Student: A tyrosine lies among leucines and a valine at a site on our target, small ribosomal subunit protein uS17. The target sequence is: MVRNIGVSVISPRKTCEDELCPFHGTLSVRGKLLTGIVSSAKAPKMVVVSREYPRPTPKFKRFQRSRSKVHAYLPPCVDVKEGDEVRIAECRPLSKTVSFVVIEVNNKDGDRS

The starting helical minibinder is: SYEVERIEDRLDEILDRLAEGGDVEELKRAIERVERAAEEVGDEELLLRVKFTREIVEAAENQ

Tutor: All structures and binding outcomes here are computed, not measured. Each trial mutates the parent sequence, the best binder so far. Mutated residues are the binder's, and the partners they touch are the target's.

Student: Phe52, in helix 3, packs against Leu20, Tyr73, Leu94, Ser95 and Val98. Does F52L weaken or strengthen the predicted grip?

Tutor: It weakens it greatly, leaving no reliable pose. Leucine is hydrophobic too, but probably too small to fill this patch as the flat ring does.

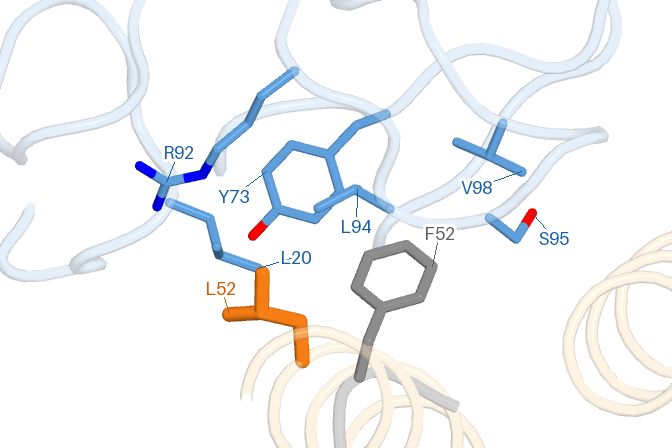
F52L near Leu20, Tyr73 and Leu94, with the old side chain gray, the new one orange and target residues blue. Throughout, dashed lines are the polar contacts of just the one model drawn; the text counts only contacts that most of the models share.

Student: Ala60 and Gln63 both rest on Pro44. Does F52L/A60L/Q63L reduce the predicted hold?

Tutor: Yes, sharply, with no dependable pose. F52L does that alone, so we learn little about the other two.

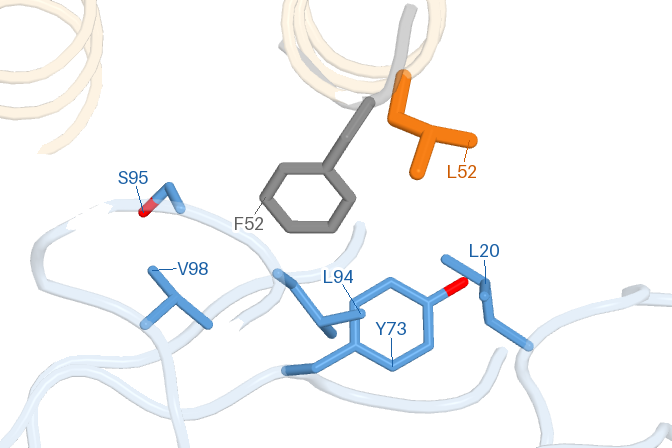
F52L, overlaid on the earlier pose, near Leu20, Tyr73 and Val98.

Student: Glu40 in helix 2 and Glu55 in helix 3 have no steady partners. With E40R/E55S, would predicted binding stay the same?

Tutor: No, it increases, and this becomes the parent sequence. Ser55 hydrogen-bonds to Lys45, Arg40 finds no lasting contact, and the binder's Phe52 leaves Ser95. The new bond may help, but neither mutation is tested alone.

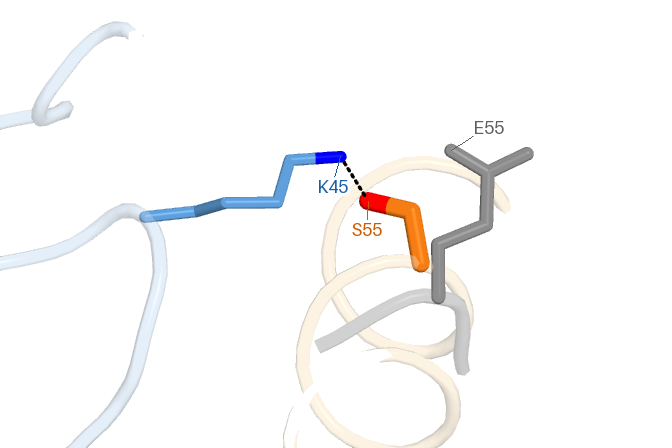
E55S beside the target's Lys45.

Student: In helix 1, Glu8 packs on Lys96 and Asp16 hydrogen-bonds to His71. Is E8Y/D16A beneficial, detrimental or neutral?

Tutor: Highly detrimental in the prediction, with no convincing pose. Alanine cannot keep that hydrogen bond, and tyrosine removes a negative charge beside a lysine; either could matter.

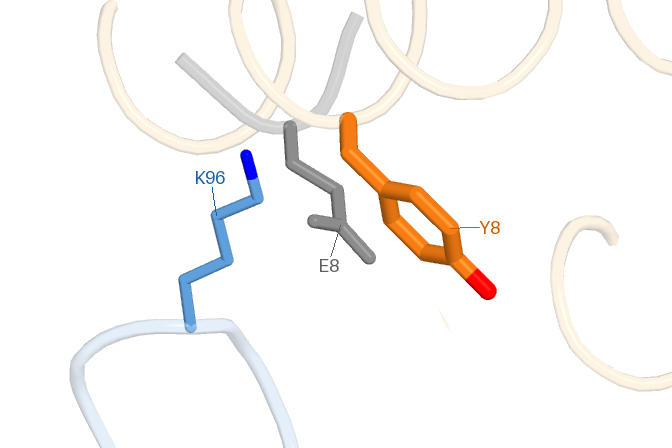
E8Y beside the target's Lys96.

Student: Asp9 forms a salt bridge with Lys96, and Lys51 another with Glu19. Leu15 grazes Met46, Ser95, Thr97 and Val98. True or false: D9Y/L15S/K51N strengthens predicted binding.

Tutor: False; it gets much weaker, and the pose is uncertain. Two charge pairs and a hydrophobic side chain go together, so I cannot apportion the loss.

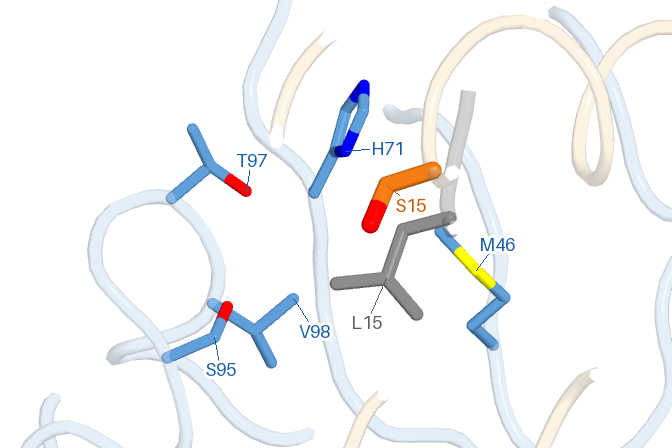
L15S near Met46, Thr97 and Val98.

Student: Glu44, in helix 3, has no stable partner. Is E44R predicted to outperform the parent sequence?

Tutor: No, it is on par and is not kept. Arginine makes no steady contact either, which may be why reversing the charge matters little.

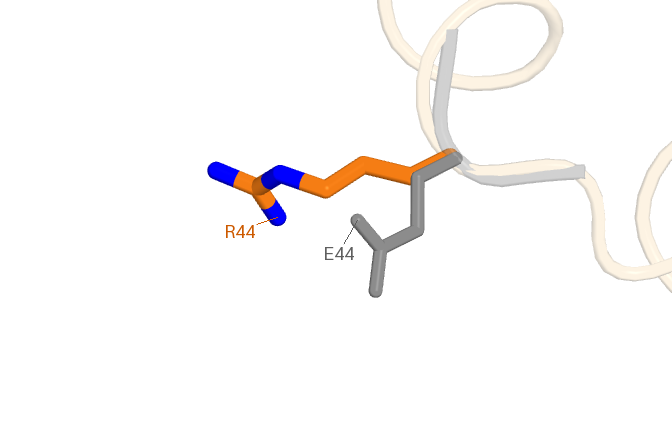
E44R, with no target residue near enough to draw.

Student: Arg49, in helix 3, leans on Ser95. Does R49S loosen or tighten the modelled grip?

Tutor: It tightens it, giving a new parent sequence. Ser49 still touches Ser95 and adds a hydrogen bond to the Leu94 backbone, though the binder's Asp12 stops packing on Lys96. A short hydroxyl side chain probably suits this positively charged loop better than a long cation.

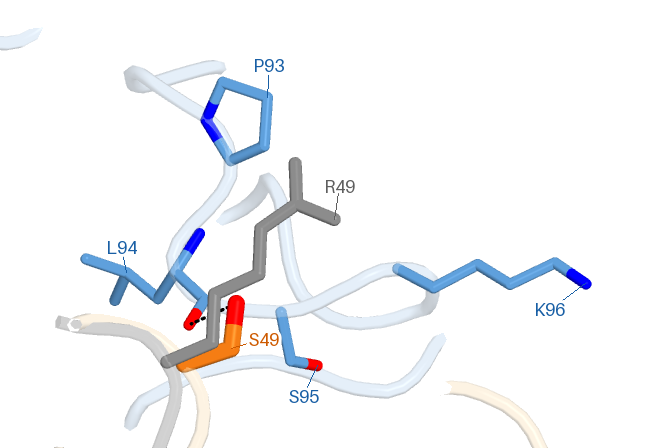
R49S beside Leu94, Ser95 and Lys96.

Student: Phe52 retains Leu20, Tyr73, Leu94 and Val98, and Ile56 now sits against Met46. Does F52Y/I56L reduce the expected hold?

Tutor: Yes, greatly. Tyr52 loses Tyr73, Leu56 touches Lys45 as well as Met46, and the binder's Ser55 loses its bond to Lys45. New packing by binder Asp12 and Leu18 does not compensate. The added hydroxyl or the shifted branch may spoil a close fit.

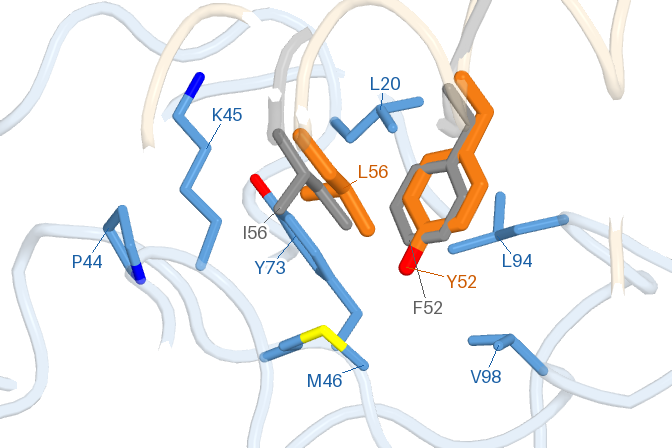
F52Y/I56L near Leu20, Lys45, Met46 and Tyr73.

Student: Glu8 touches Lys96, Leu15 skims Met46 and its neighbors, and Phe52 fills the hydrophobic patch. Would E8Q/L15Q/F52Q leave predicted binding unchanged?

Tutor: No, it falls steeply, and no trustworthy pose remains. Polar glutamine probably suits that patch poorly, though the other mutations may contribute.

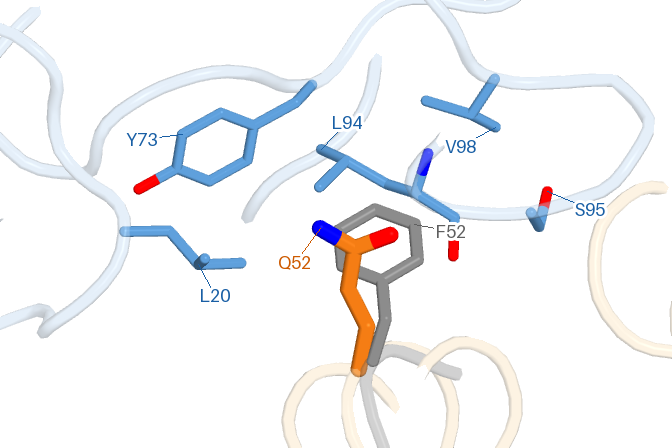
F52Q, overlaid on the earlier pose, near Leu20, Tyr73 and Leu94.

Student: Again Phe52 covers the patch and Ile56 meets Met46. Which label fits F52Y/I56K: beneficial, detrimental or neutral?

Tutor: Strongly detrimental, as computed, with no settled pose. Lysine would put a charge against Met46 and near Lys45. Both tyrosine variants also change position 56, so tyrosine's own effect remains unknown.

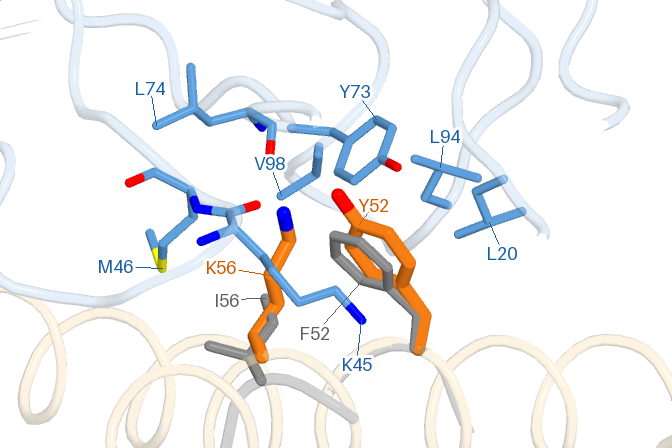
F52Y/I56K, overlaid on the earlier pose, near Lys45, Met46 and Tyr73.

Student: Leu18, in helix 1, brushes Lys42, Ala43 and Met46, while Glu8 meets Lys96 and Phe52 the patch. True or false: E8D/L18V/F52K improves predicted binding.

Tutor: False; it is far weaker, without a credible pose. Burying lysine among hydrophobic residues is probably costly, although shortening the other two side chains could also hurt.

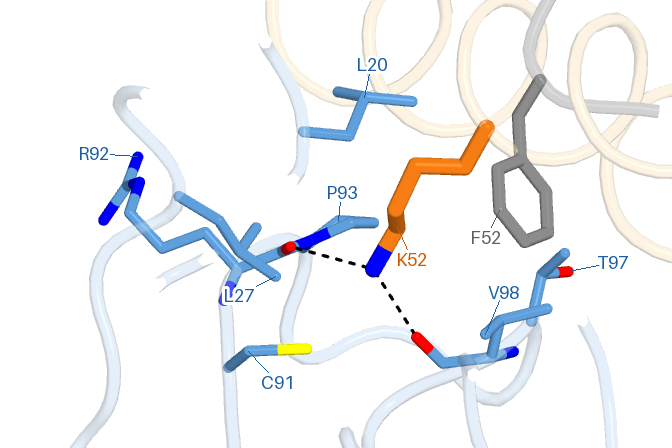
F52K near Leu20, Arg92 and Val98.

Student: Ala60, late in helix 3, touches Pro44. Is A60K expected to beat the parent sequence?

Tutor: No, they perform alike, and the parent sequence stays. Lys60 still packs on Pro44, suggesting that this edge has room for a longer side chain.

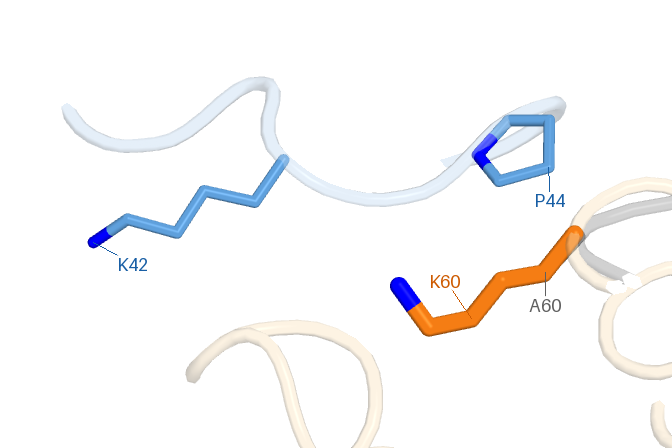
A60K near Lys42 and Pro44.

Student: In helix 3, Leu48 just reaches Leu94, Thr53 has no steady partner, and Ala60 meets Pro44. Does L48R/T53V/A60L weaken or strengthen the predicted grip?

Tutor: It strengthens it greatly, and all three enter the parent sequence. Leu60 packs on Pro44, Val53 has no steady contact, and the binder's Leu18 settles against Ala43 and Met46. Better hydrophobic packing may help, but no mutation is isolated. Arg48 lies near the like-charged Arg92, which does not explain a gain.

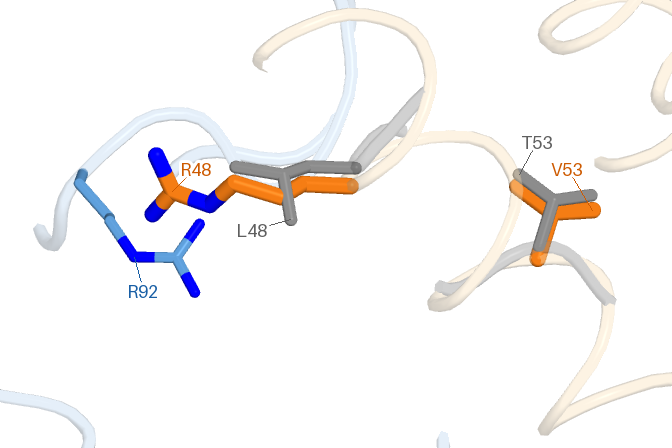
L48R/T53V with the target's Arg92.

Student: Leu18 now packs on Ala43 and Met46, and Ser49 bonds to the Leu94 backbone and touches Ser95. Does L18G/S49P reduce the modelled hold?

Tutor: Yes, severely, and the binder shifts. Gly18 only grazes Lys42, and Pro49 only Leu94. Binder Glu8 and Asp12 find new contacts, but binder Asp16 and Ala19 lose their bonds to His71 and Ser40. Besides removing useful side chains, glycine and proline may destabilize the helices.

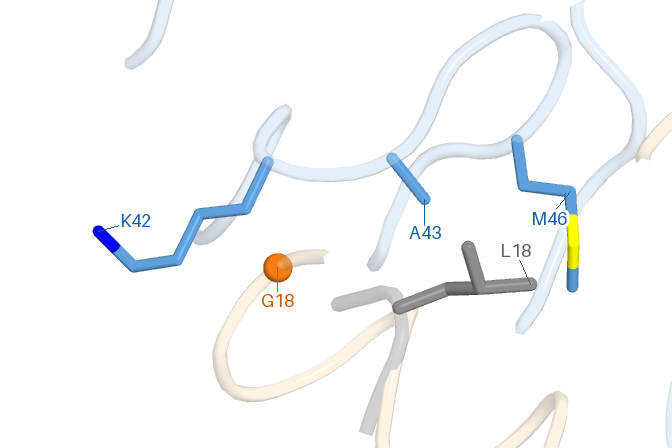
L18G near Lys42, Ala43 and Met46.

Student: Glu20, in helix 1, lightly touches Lys42, and Ile56 packs on Met46. With only E20A/I56F changed, would predicted binding hold steady?

Tutor: No, it drops sharply, with no reliable pose. The ring may be too bulky here, though losing an acid near Lys42 could also count.

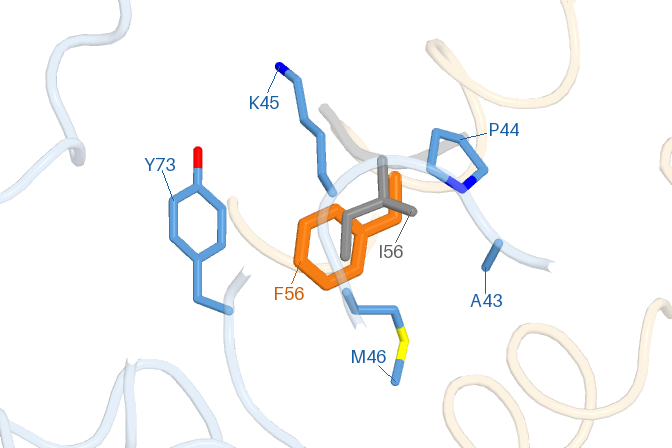
I56F near Pro44, Met46 and Tyr73.

Student: Glu5, early in helix 1, hardly reaches Lys96, and Leu18 lies on Ala43 and Met46. Is E5Y/L18Y beneficial, detrimental or neutral?

Tutor: Very detrimental, by prediction. Tyr5 has no steady partner, while Tyr18 keeps leucine's contacts and adds packing and a backbone hydrogen bond with Pro44. Binder Glu8 gains a salt bridge to Lys96, but binder Ser49 and Ser55 lose their hydrogen bonds. Perhaps the larger ring unsettles helix 3.

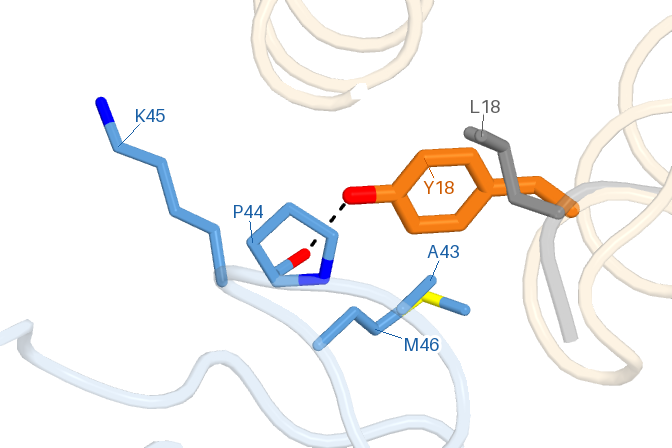
L18Y near Ala43, Pro44 and Met46.

Student: Leu15 packs on Met46, Lys51 now barely meets Glu19, and Ala59 rests on Pro44. True or false: L15W/K51E/A59L strengthens predicted binding.

Tutor: False; it becomes much weaker. Trp15 adds His71 and Val98, Leu59 adds Lys45, and Glu51 has no steady partner. Binder Asp16 gains a salt bridge to Lys69, and binder Ala19 trades Ser40 for Lys42 and Met46, but the Ser55 bond to Lys45 and Gln63 packing on Pro44 disappear. Extra bulk may distort the fit, or Glu51 may repel Glu19.

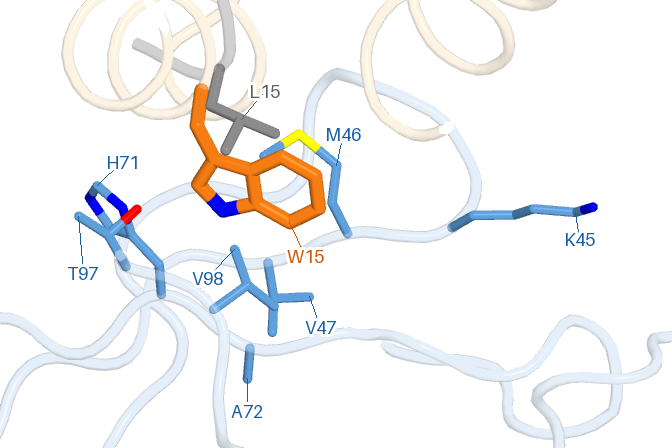
L15W near Met46, His71 and Val98.

Student: Which design is best overall?

Tutor: The one carrying E40R/L48R/R49S/T53V/E55S/A60L, predicted to bind far better than the start, with a confidently modelled interface: SYEVERIEDRLDEILDRLAEGGDVEELKRAIERVERAAERVGDEELLRSVKFVRSIVEALENQ

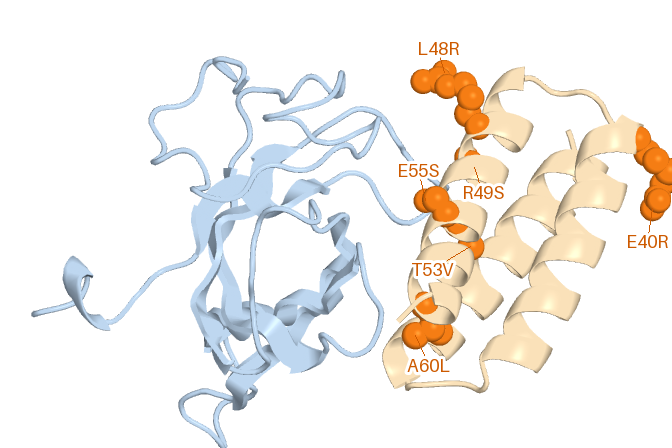
The final complex, with the target pale blue, the binder pale orange and the mutated side chains as orange spheres.

Student: What does this target want from a binder?

Tutor: The predictions favor Phe52 against the target's Leu20, Tyr73, Leu94 and Val98, with the binder's aliphatic Leu15, Leu18 and Ile56 around Met46. Binder Ala59, Leu60 and Gln63 cover Pro44. Small hydroxyl side chains suit the rim: Ser49 for the Leu94 backbone and, less certainly, Ser55 for Lys45. Helix 1 supplies acids, with Glu8 and Asp9 at Lys96, Asp12 at Thr97 and Asp16 at His71, while its Ala19 makes a backbone hydrogen bond with Ser40.

The predictions disfavor replacing Phe52. They also caution against large rings at binder positions 15, 18 and 56, helix-breaking residues and stripping the interface acids, although that evidence comes from combined mutations.